Designing a nanobody against Brochothrix acylphosphatase

The residue to get your bearings from is a tyrosine on a helix of the target, the acylphosphatase from Brochothrix. It has an arginine next door, a phenylalanine one turn along, and a glycine-valine-glycine loop just before it, while a second, proline-containing loop lies nearby. The binder is a 118-residue nanobody. Every structure and binding outcome here comes from prediction, and none has been measured.

Target sequence: MDNLTTCEIQAYGTVQGVGFRYGTLFIARSLGLSGWVKNMPDYSVLIHVKGNKHDIITFIDKLKKGPTPSARVTKLETTWDIEPPIQTDFTIIY

Starting nanobody: EVQLVESGGGLVQPGGSLTLSCAASGFTPSLYMDAWYRQAPGKKRELVAAIFSDGLTLYMDSVKGRFTISRDNAKNSVYLQMNSLRAEDTAVYYCARIDFSDGDFISWGQGTLVTVSS

Co-folded model of the target and the binder:
């Protein structure tokens, strides 16, 4: 597939202090996605991701289920076609 | 504060196997993961495998199917079983504990050298 796209994802719920960013990292890398994940001051987690659209949809579905057993996602907000992240791998930003 | 001590490193031929051990002592956070990182000469330390306090395991793609992380809670110890070793696996391996409730603070062991060479 050569259908590359971008998405901003903002996760709400029990998503900080529960290993969410590490779970996100492993899922994104397993799907060949690039971008980053960051804890936000409002206790949400923000993700910018680039890759195949089908893989990003799969990534979002996995995030909704909680990327770690202690994470509980109550809302995911998605915005497609954002400014692409510069990263060529997937990283945690602090 | 947690103390982490690795053991089990050594010289092994390509295709061989090795088991790394990490003994943890001291404070145990309520939510954490234990992990193995590795650092080859001149390269950045990279996360290899992780095991969460509740048993979830995660692996980098290059080691999936070859490496297995496990934990013995009674011994407060974490293991890395490494099979089908390749020269590219040569590195100093570090045990780490990441405290999720403390800003993902990482406690590191001293490291154990694994050399894969014929």
């Amino acid at each position: 597939m050569d259908n590359l796209t971008t998405c901003e994802i903002q996760a709400y719920g029990t998503v900080q202090g529960v290993g969410f960013r590490y779970g996100t990292l492993f899922i994104a890398r397993s799907l060949g996605l690039s971008g980053w994940v960051k804890n936000m001051p409002d206790y949400s987690v923000l993700i910018h991701v680039k890759g195949n659209k089908h893989d990003i949809i799969t990534f979002i579905d996995k995030l909704k289920k909680g990327p770690t057993p202690s994470a509980r996602v109550t809302k995911l907000e998605t915005t497609w076609d954002i400014e692409p992240p510069i990263q060529t791998d997937f990283t945690i930003i602090y | 504060e947690v103390q982490l001590v690795e053991s089990g490193g050594g010289l092994v031929q390509p295709g061989g196997s090795l088991t790394l051990s990490c003994a943890a002592s001291g404070f145990t956070p309520s939510l954490y993961m234990d992990a193995w990182y590795r650092q080859a000469p001149g390269k950045k330390r990279e996360l290899v495998a992780a095991i969460f306090s509740d048993g979830l395991t995660l692996y980098m793609d290059s080691v999936k199917g070859r490496f297995t992380i496990s934990r013995d809670n009674a011994k407060n110890s974490v293991y890395l079983q490494m099979n089908s070793l390749r020269a590219e696996d040569t590195a100093v391996y570090y045990c780490a504990r990441i405290d999720f409730s403390d800003g993902d603070f990482i406690s590191w062991g001293q490291g154990t050298l694994v050399t894969v060479s014929s």

Numbering runs sequentially along each chain rather than by an antibody scheme. At the start, the binder's M33, I98, F100 and D104 surround that tyrosine, target Y22, and D104 also forms a salt bridge with target R21. Binder L47, A50 and L58 meet target F26. Binder L31 and F100 cover the target's G17-V18-G19 loop, while binder F52, D54 and L56 rest against target T68 and P69. Each candidate is built on the current lead and compared with it, beginning with this design.

The first candidate is F52->V/F100->Y. F52, in CDR2, lies against target T68, and F100, in CDR3, spans target G17, V18, G19 and Y22. With these changes in place, the binder is predicted to fall far short of the current lead. No reliable bound arrangement emerges, so there are no new contacts to inspect. Losing a ring at 52 or adding a hydroxyl at 100 could each be responsible.

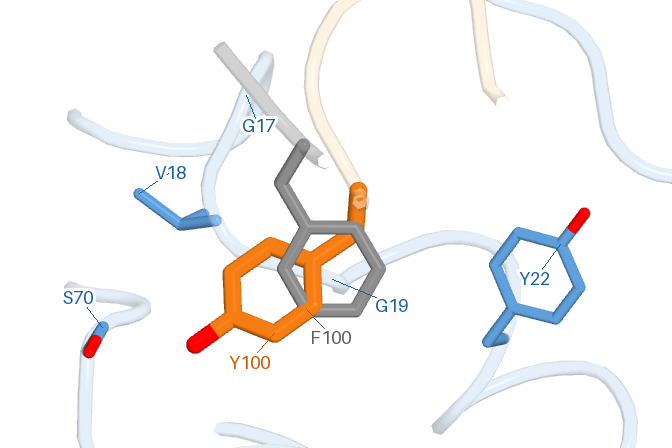
F100->Y beside target G17, V18, G19, Y22 and S70, with the old side chain gray, the new one orange and target residues blue. Each close-up shows one of several predicted models, with close polar atoms joined by dashes; only those that persist from model to model count as bonds in the text.

F52->I/F100->L swaps the same two rings, on target T68 and the glycine loop, for aliphatic side chains. Predicted binding falls steeply, and again the nanobody cannot be placed with confidence. Both replacements are greasy, which suggests that hydrophobicity alone is not enough at one or both positions.

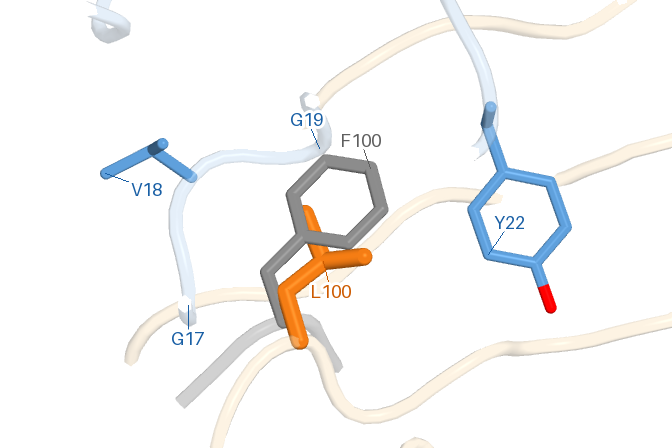
F100->L with target G17, V18, G19 and Y22.

Next is M33->L/D54->I/L58->R/D104->N. In the lead, M33 of CDR1 touches target Y22, D54 touches target P69, L58 touches target F26, and D104 engages target R21 and Y22. The set is predicted to strongly disfavor complex formation, and it gives no dependable pose. Neutralizing a salt bridge partner and putting a charge beside target F26 are both plausible costs.

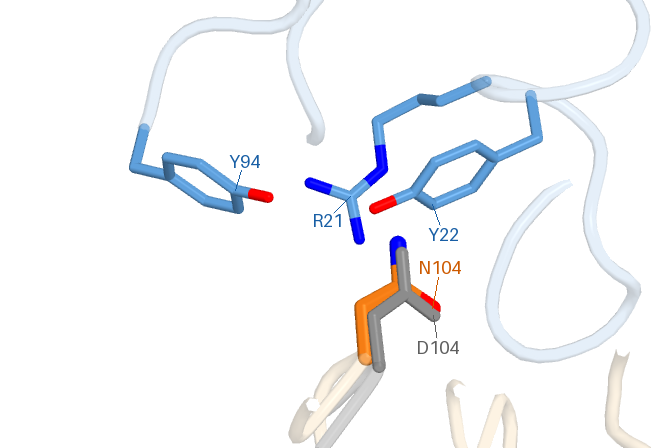
D104->N with target R21, Y22 and Y94.

L58->M/I106->K changes a CDR2 leucine that sits on target F26 and a CDR3 isoleucine that only grazes target Y22. Basically, the pair pushes predicted binding upward, and this becomes the current lead. M58 keeps target F26 and also reaches G23, K106 hydrogen bonds to target Y22, and the binder's framework M60 now meets target R29. Flexible methionine may follow the helix surface better, while lysine offers a polar partner for the tyrosine. Either could account for the gain.

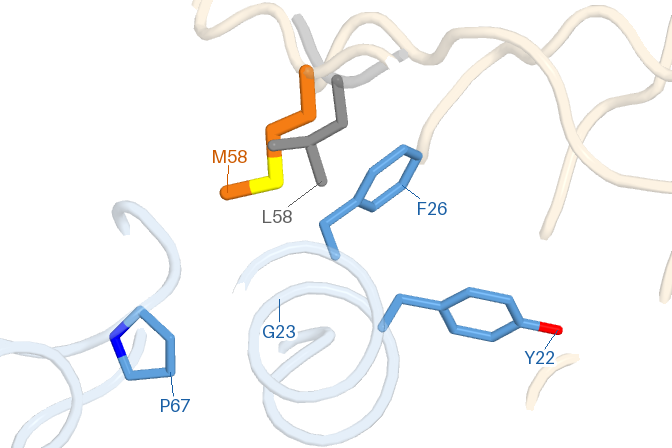
L58->M with target Y22, G23, F26 and P67.

F52->M/D54->Y/M58->D/F100->W alters contacts across the site: F52 on target T68 and P69, D54 on target P69, M58 on target G23 and F26, and F100 on the glycine loop and target Y22. The modelled binder badly underperforms the current lead and has no trustworthy pose. An aspartate against a phenyl ring seems a poor match, and tryptophan may crowd the loop, but their effects cannot be separated.

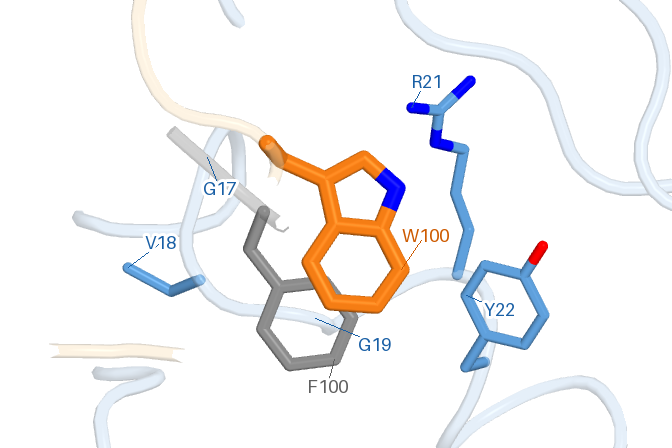
F100->W, with the variant laid onto the earlier design's pose, beside target G17, V18, G19, R21 and Y22.

In A50->Y/I98->Q, the old residues are a CDR2 alanine against target F26 and a CDR3 isoleucine against target Y22. With both changes in place, computed binding drops sharply. The position of the binder becomes uncertain, so we can only infer that tyrosine needs more room than 50 offers, or that glutamine is too polar for 98.

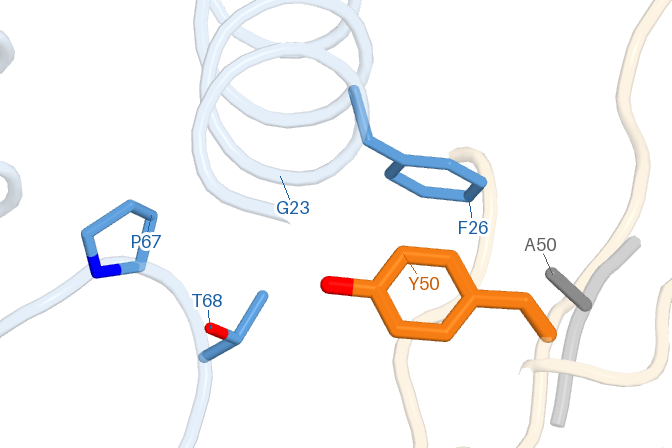
A50->Y with target G23, F26, P67 and T68.

A50->V/F100->L enlarges that alanine on target F26 more modestly and removes the ring covering target G17, V18, G19 and Y22. This is expected to disfavor complex formation by a wide margin. V50 still meets target F26, but L100 retains only target G19, and binder M60 leaves target R29. Glycines expose flat stretches of backbone, which a ring probably covers better than a branched chain, although V50 may contribute too.

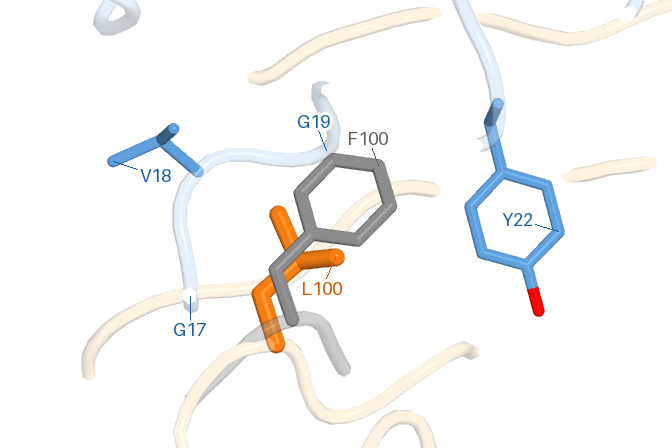
F100->L beside target G17, V18, G19 and Y22.

L56->F/F100->W adds bulk at the CDR2 leucine on target P69 and at the phenylalanine over the glycine loop. In short, it drives modelled binding far downward. The nanobody shifts, and neither new ring finds a lasting contact. Binder D54, M60 and D104 also lose their packing against target P69, R29 and Y22, respectively. The original arrangement may lack space for one or both larger side chains.

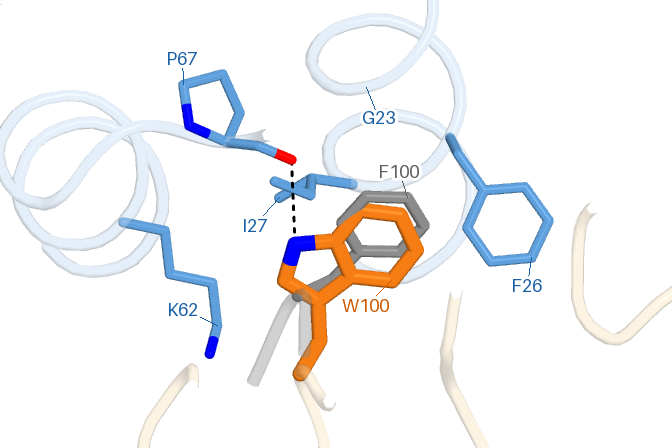
F100->W, with the old binder laid onto the new pose, beside target G23, F26, I27, K62 and P67.

Now take L31->I/D54->E/I98->R/D104->N. L31 in CDR1 brushes target G17, V18 and S70, D54 meets target P69, I98 meets target Y22, and D104 holds target R21 and Y22. With these changes in place, the binder is predicted to trail the current lead badly. I31 remains marginal, E54 adds a hydrogen bond to target S70, and R98 adds one to target Y22. However, N104 keeps only a hydrogen bond to target R21, and K106 loses its bond to target Y22. The new bonds apparently do not compensate, perhaps because the region facing the target's arginine has become more positive.

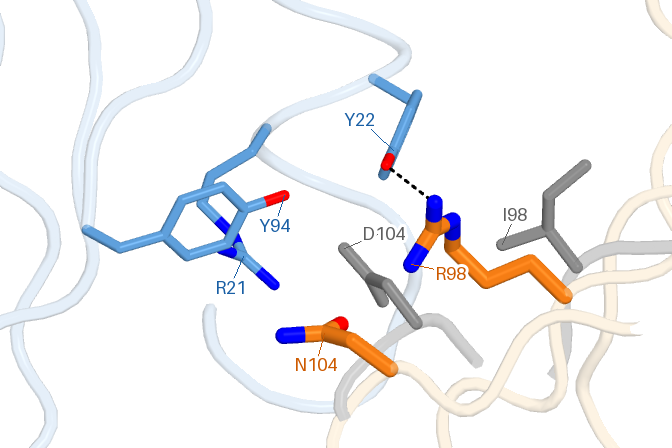
D104->N and I98->R with target R21, Y22 and Y94.

S30->R/G103->D changes two binder residues, in CDR1 and CDR3, that have no consistent contact with the target. Predicted binding rises, and both changes carry forward. R30 still has no partner, but D103 forms a second salt bridge to target R21. Binder L31, L47 and D104 gain packing against target V18, Y22 and Y94, respectively, while F100 gives up target Y22. An arginine can engage two carboxylates, so D103 is the likelier contributor, though it is not tested alone.

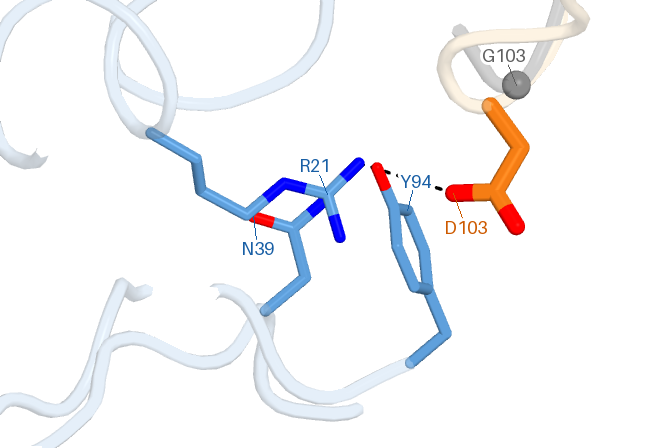
G103->D with target R21, N39 and Y94.

D54->F/F100->H replaces the aspartate on target P69 and the phenylalanine on target G17, V18 and G19. The pair is computed to weigh heavily against complex formation. F54 reaches target T68 and P69, H100 covers target V18, G19 and Y22, and F52 picks up target Y22. Meanwhile, binder L47 loses target Y22, and M60 loses target F26 and R29. The cost may lie in those framework contacts, or in placing a smaller, more polar ring on the loop.

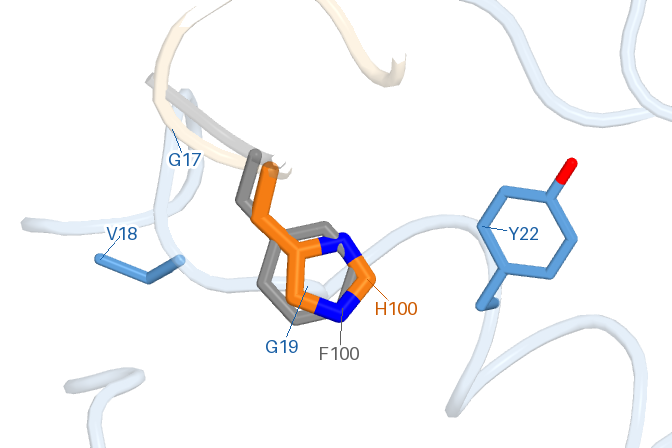
F100->H with target G17, V18, G19 and Y22.

D54->A/T57->A/I98->V/F105->K trims the residues on target P69 and Y22, at 54 and 98, and changes T57 in CDR2 and F105 in CDR3, neither of which steadily touches the target. Basically, the set moves predicted binding upward, and all four changes join the current lead. A54 and V98 keep the same partners, A57 and K105 stay out of contact, and M58 loses target G23. The contacts do not explain this gain, but they show that smaller side chains can maintain the packing at 54 and 98.

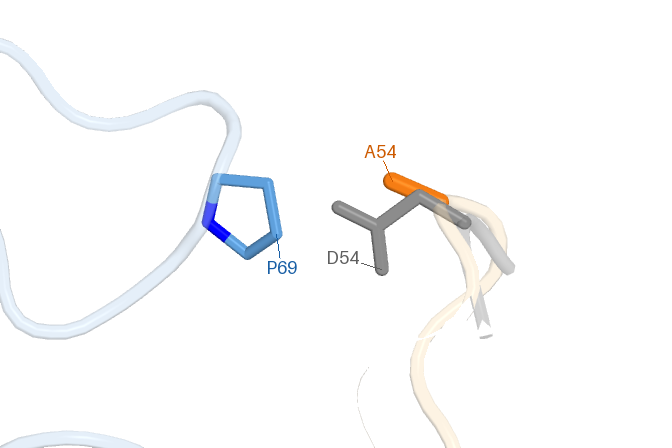
D54->A with target P69.

In L31->K/D103->A, the leucine starts out against target V18 and S70, and the aspartate is paired with target R21. With this pair in place, the modelled binder greatly underperforms the current lead. K31 keeps only target S70, A103 has no stable partner, and binder D104 loses both its packing and its hydrogen bond with target Y94. That fits a useful role for the second acid, although the lost hydrophobic contact with target V18 could matter as well.

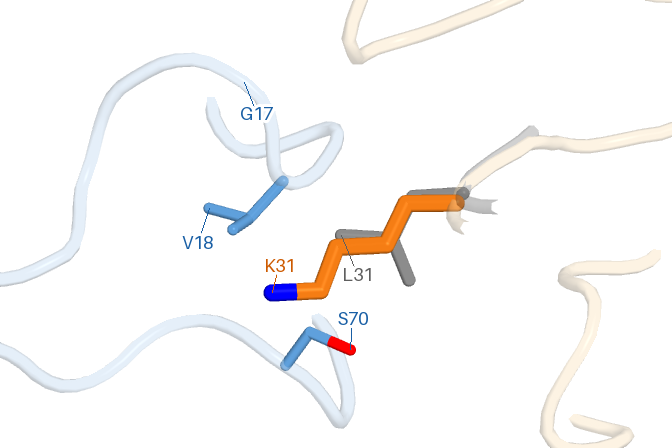
L31->K with target G17, V18 and S70.

L56->W/M58->Y/F100->N/D104->M replaces, in order, residues contacting the target at P69, at F26, at the glycine loop, and at R21, Y22 and Y94. Expected binding falls a long way, with no convincing pose. Adding bulk to CDR2 while removing a ring and an acid from CDR3 probably disturbs several parts of the interface together.

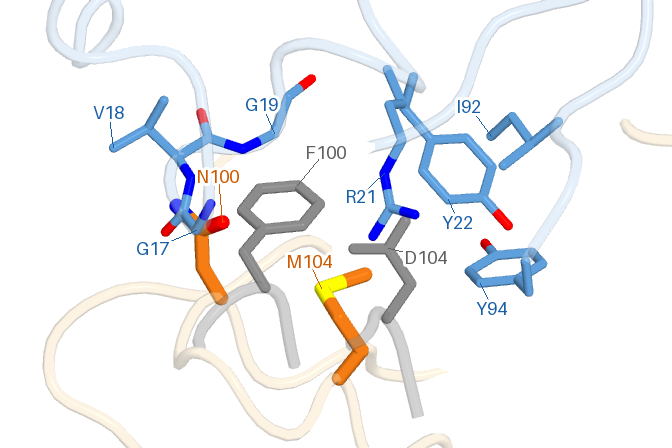
D104->M and F100->N, with the variant laid onto the earlier design's pose, beside target G17, V18, G19, R21, Y22, I92 and Y94.

L56->G/F100->L removes the side chain on target P69 and puts leucine in place of the ring across target G17, V18 and G19. The prediction is that this strongly disfavors complex formation. G56 and A54 both lose target P69, L100 again reaches only target G19, and binder L31 and D104 lose packing against target S70 and Y94, respectively. New contacts from M58 to target G23 and from binder D61 to target S30 seem unable to make up for thinner coverage of both loops.

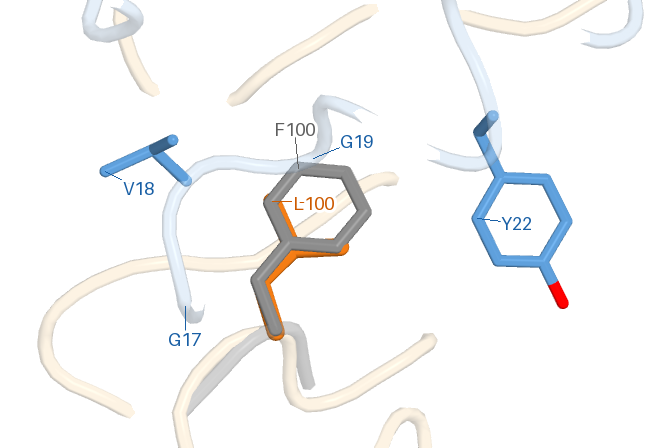
F100->L near target G17, V18, G19 and Y22.

V98->Y/S101->D stays within CDR3, where V98 rests on target Y22 and S101 skims target G17. Put simply, it sends computed binding well downward, by a large margin. Y98 still meets target Y22 and F100 regains it, but D101 makes no lasting contact. The D103 salt bridge to target R21 disappears, along with the D104 hydrogen bond to target Y94 and the L47 contact with target Y22. Extra bulk or extra charge may be moving CDR3 enough to misplace its acids.

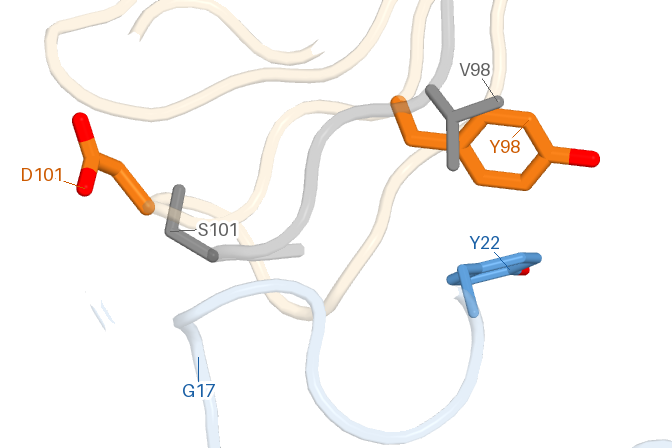
V98->Y and S101->D with target G17 and Y22.

F52->W/F100->Y keeps aromatic rings at the positions facing target T68 and the glycine loop. With both in place, the binder is predicted to lag far behind the current lead. W52 spreads over target Y22, G23, F26 and T68, and Y100 keeps all three loop contacts, but binder L31 comes away from target V18 and S70. The contacts explain so large a drop only partly. Displacing CDR1 or burying the new hydroxyl may outweigh the extra packing.

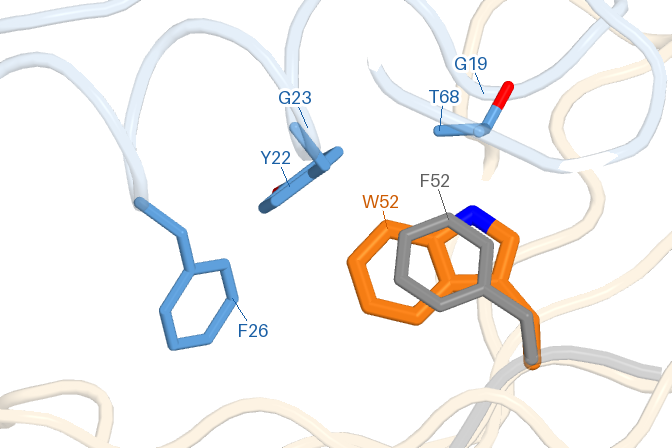
F52->W with target G19, Y22, G23, F26 and T68.

Y59->Q/S101->L changes two fringe residues, CDR2 Y59 just touching target F26 and S101 just touching target G17. With this pair in place, predicted binding falls, though less severely than in the other losses. Q59 stays peripheral, L101 settles against target G17, and F52 gains target G19. Binder L31 again loses target V18 and S70, and D104 loses its hydrogen bond to target Y94, so the new packing may come at the expense of more useful contacts.

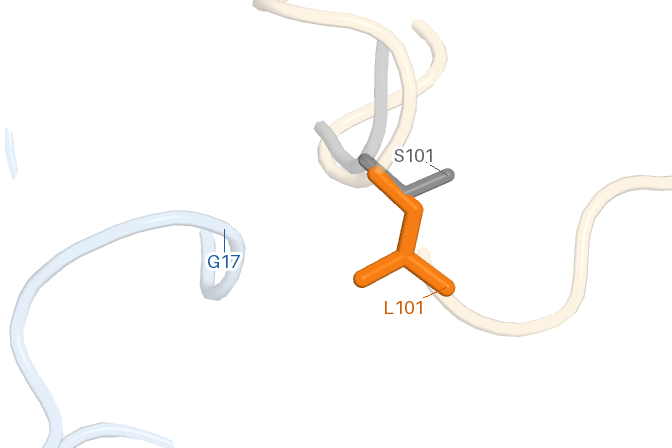
S101->L with target G17.

The best design overall is therefore the lead carrying S30->R/D54->A/T57->A/L58->M/I98->V/G103->D/F105->K/I106->K. It is predicted to bind far better than the starting nanobody, and its interface is modelled with confidence.

Final sequence: EVQLVESGGGLVQPGGSLTLSCAASGFTPRLYMDAWYRQAPGKKRELVAAIFSAGLAMYMDSVKGRFTISRDNAKNSVYLQMNSLRAEDTAVYYCARVDFSDDDKKSWGQGTLVTVSS

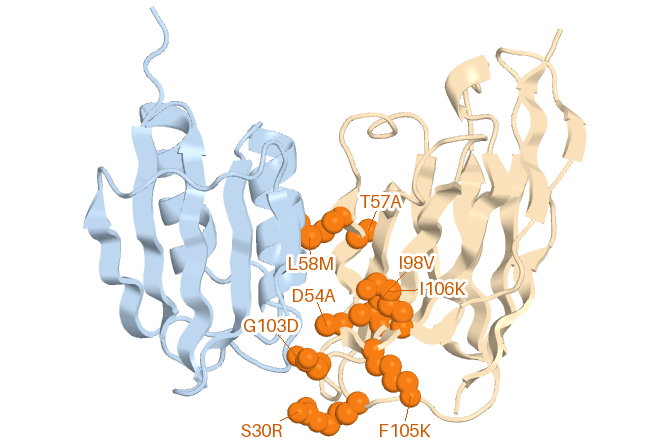
The whole final complex, with the target pale blue, the binder pale orange and side chains that differ from the start shown as orange spheres.

So what does this target want? The predictions favor two acids, binder D103 and D104, facing target R21, with D104 also engaging target Y94. Around target Y22 they favor modest hydrophobic side chains, binder M33, L47 and V98, plus a hydrogen bond from K106. Target F26 is best served here by a small residue at binder position 50 alongside L47, M58 and M60. On the loops, the favored arrangement has F100 across target G17 to G19, L31 on target V18 and S70, F52 on target T68, and A54 and L56 on target P69.

The predictions argue against replacing F100, since every candidate with tyrosine, leucine, tryptophan, histidine or asparagine there fares much worse. They also discourage removing either acid, enlarging 50, putting a bulky or polar residue at 98, changing the size of 52 or 56, and placing a charge at 58. All of these changes come bundled with others, so treat each as a pattern rather than an isolated effect. Be wary, too, of extra packing that pulls the binder's L31, M60 or CDR3 acids away from their partners.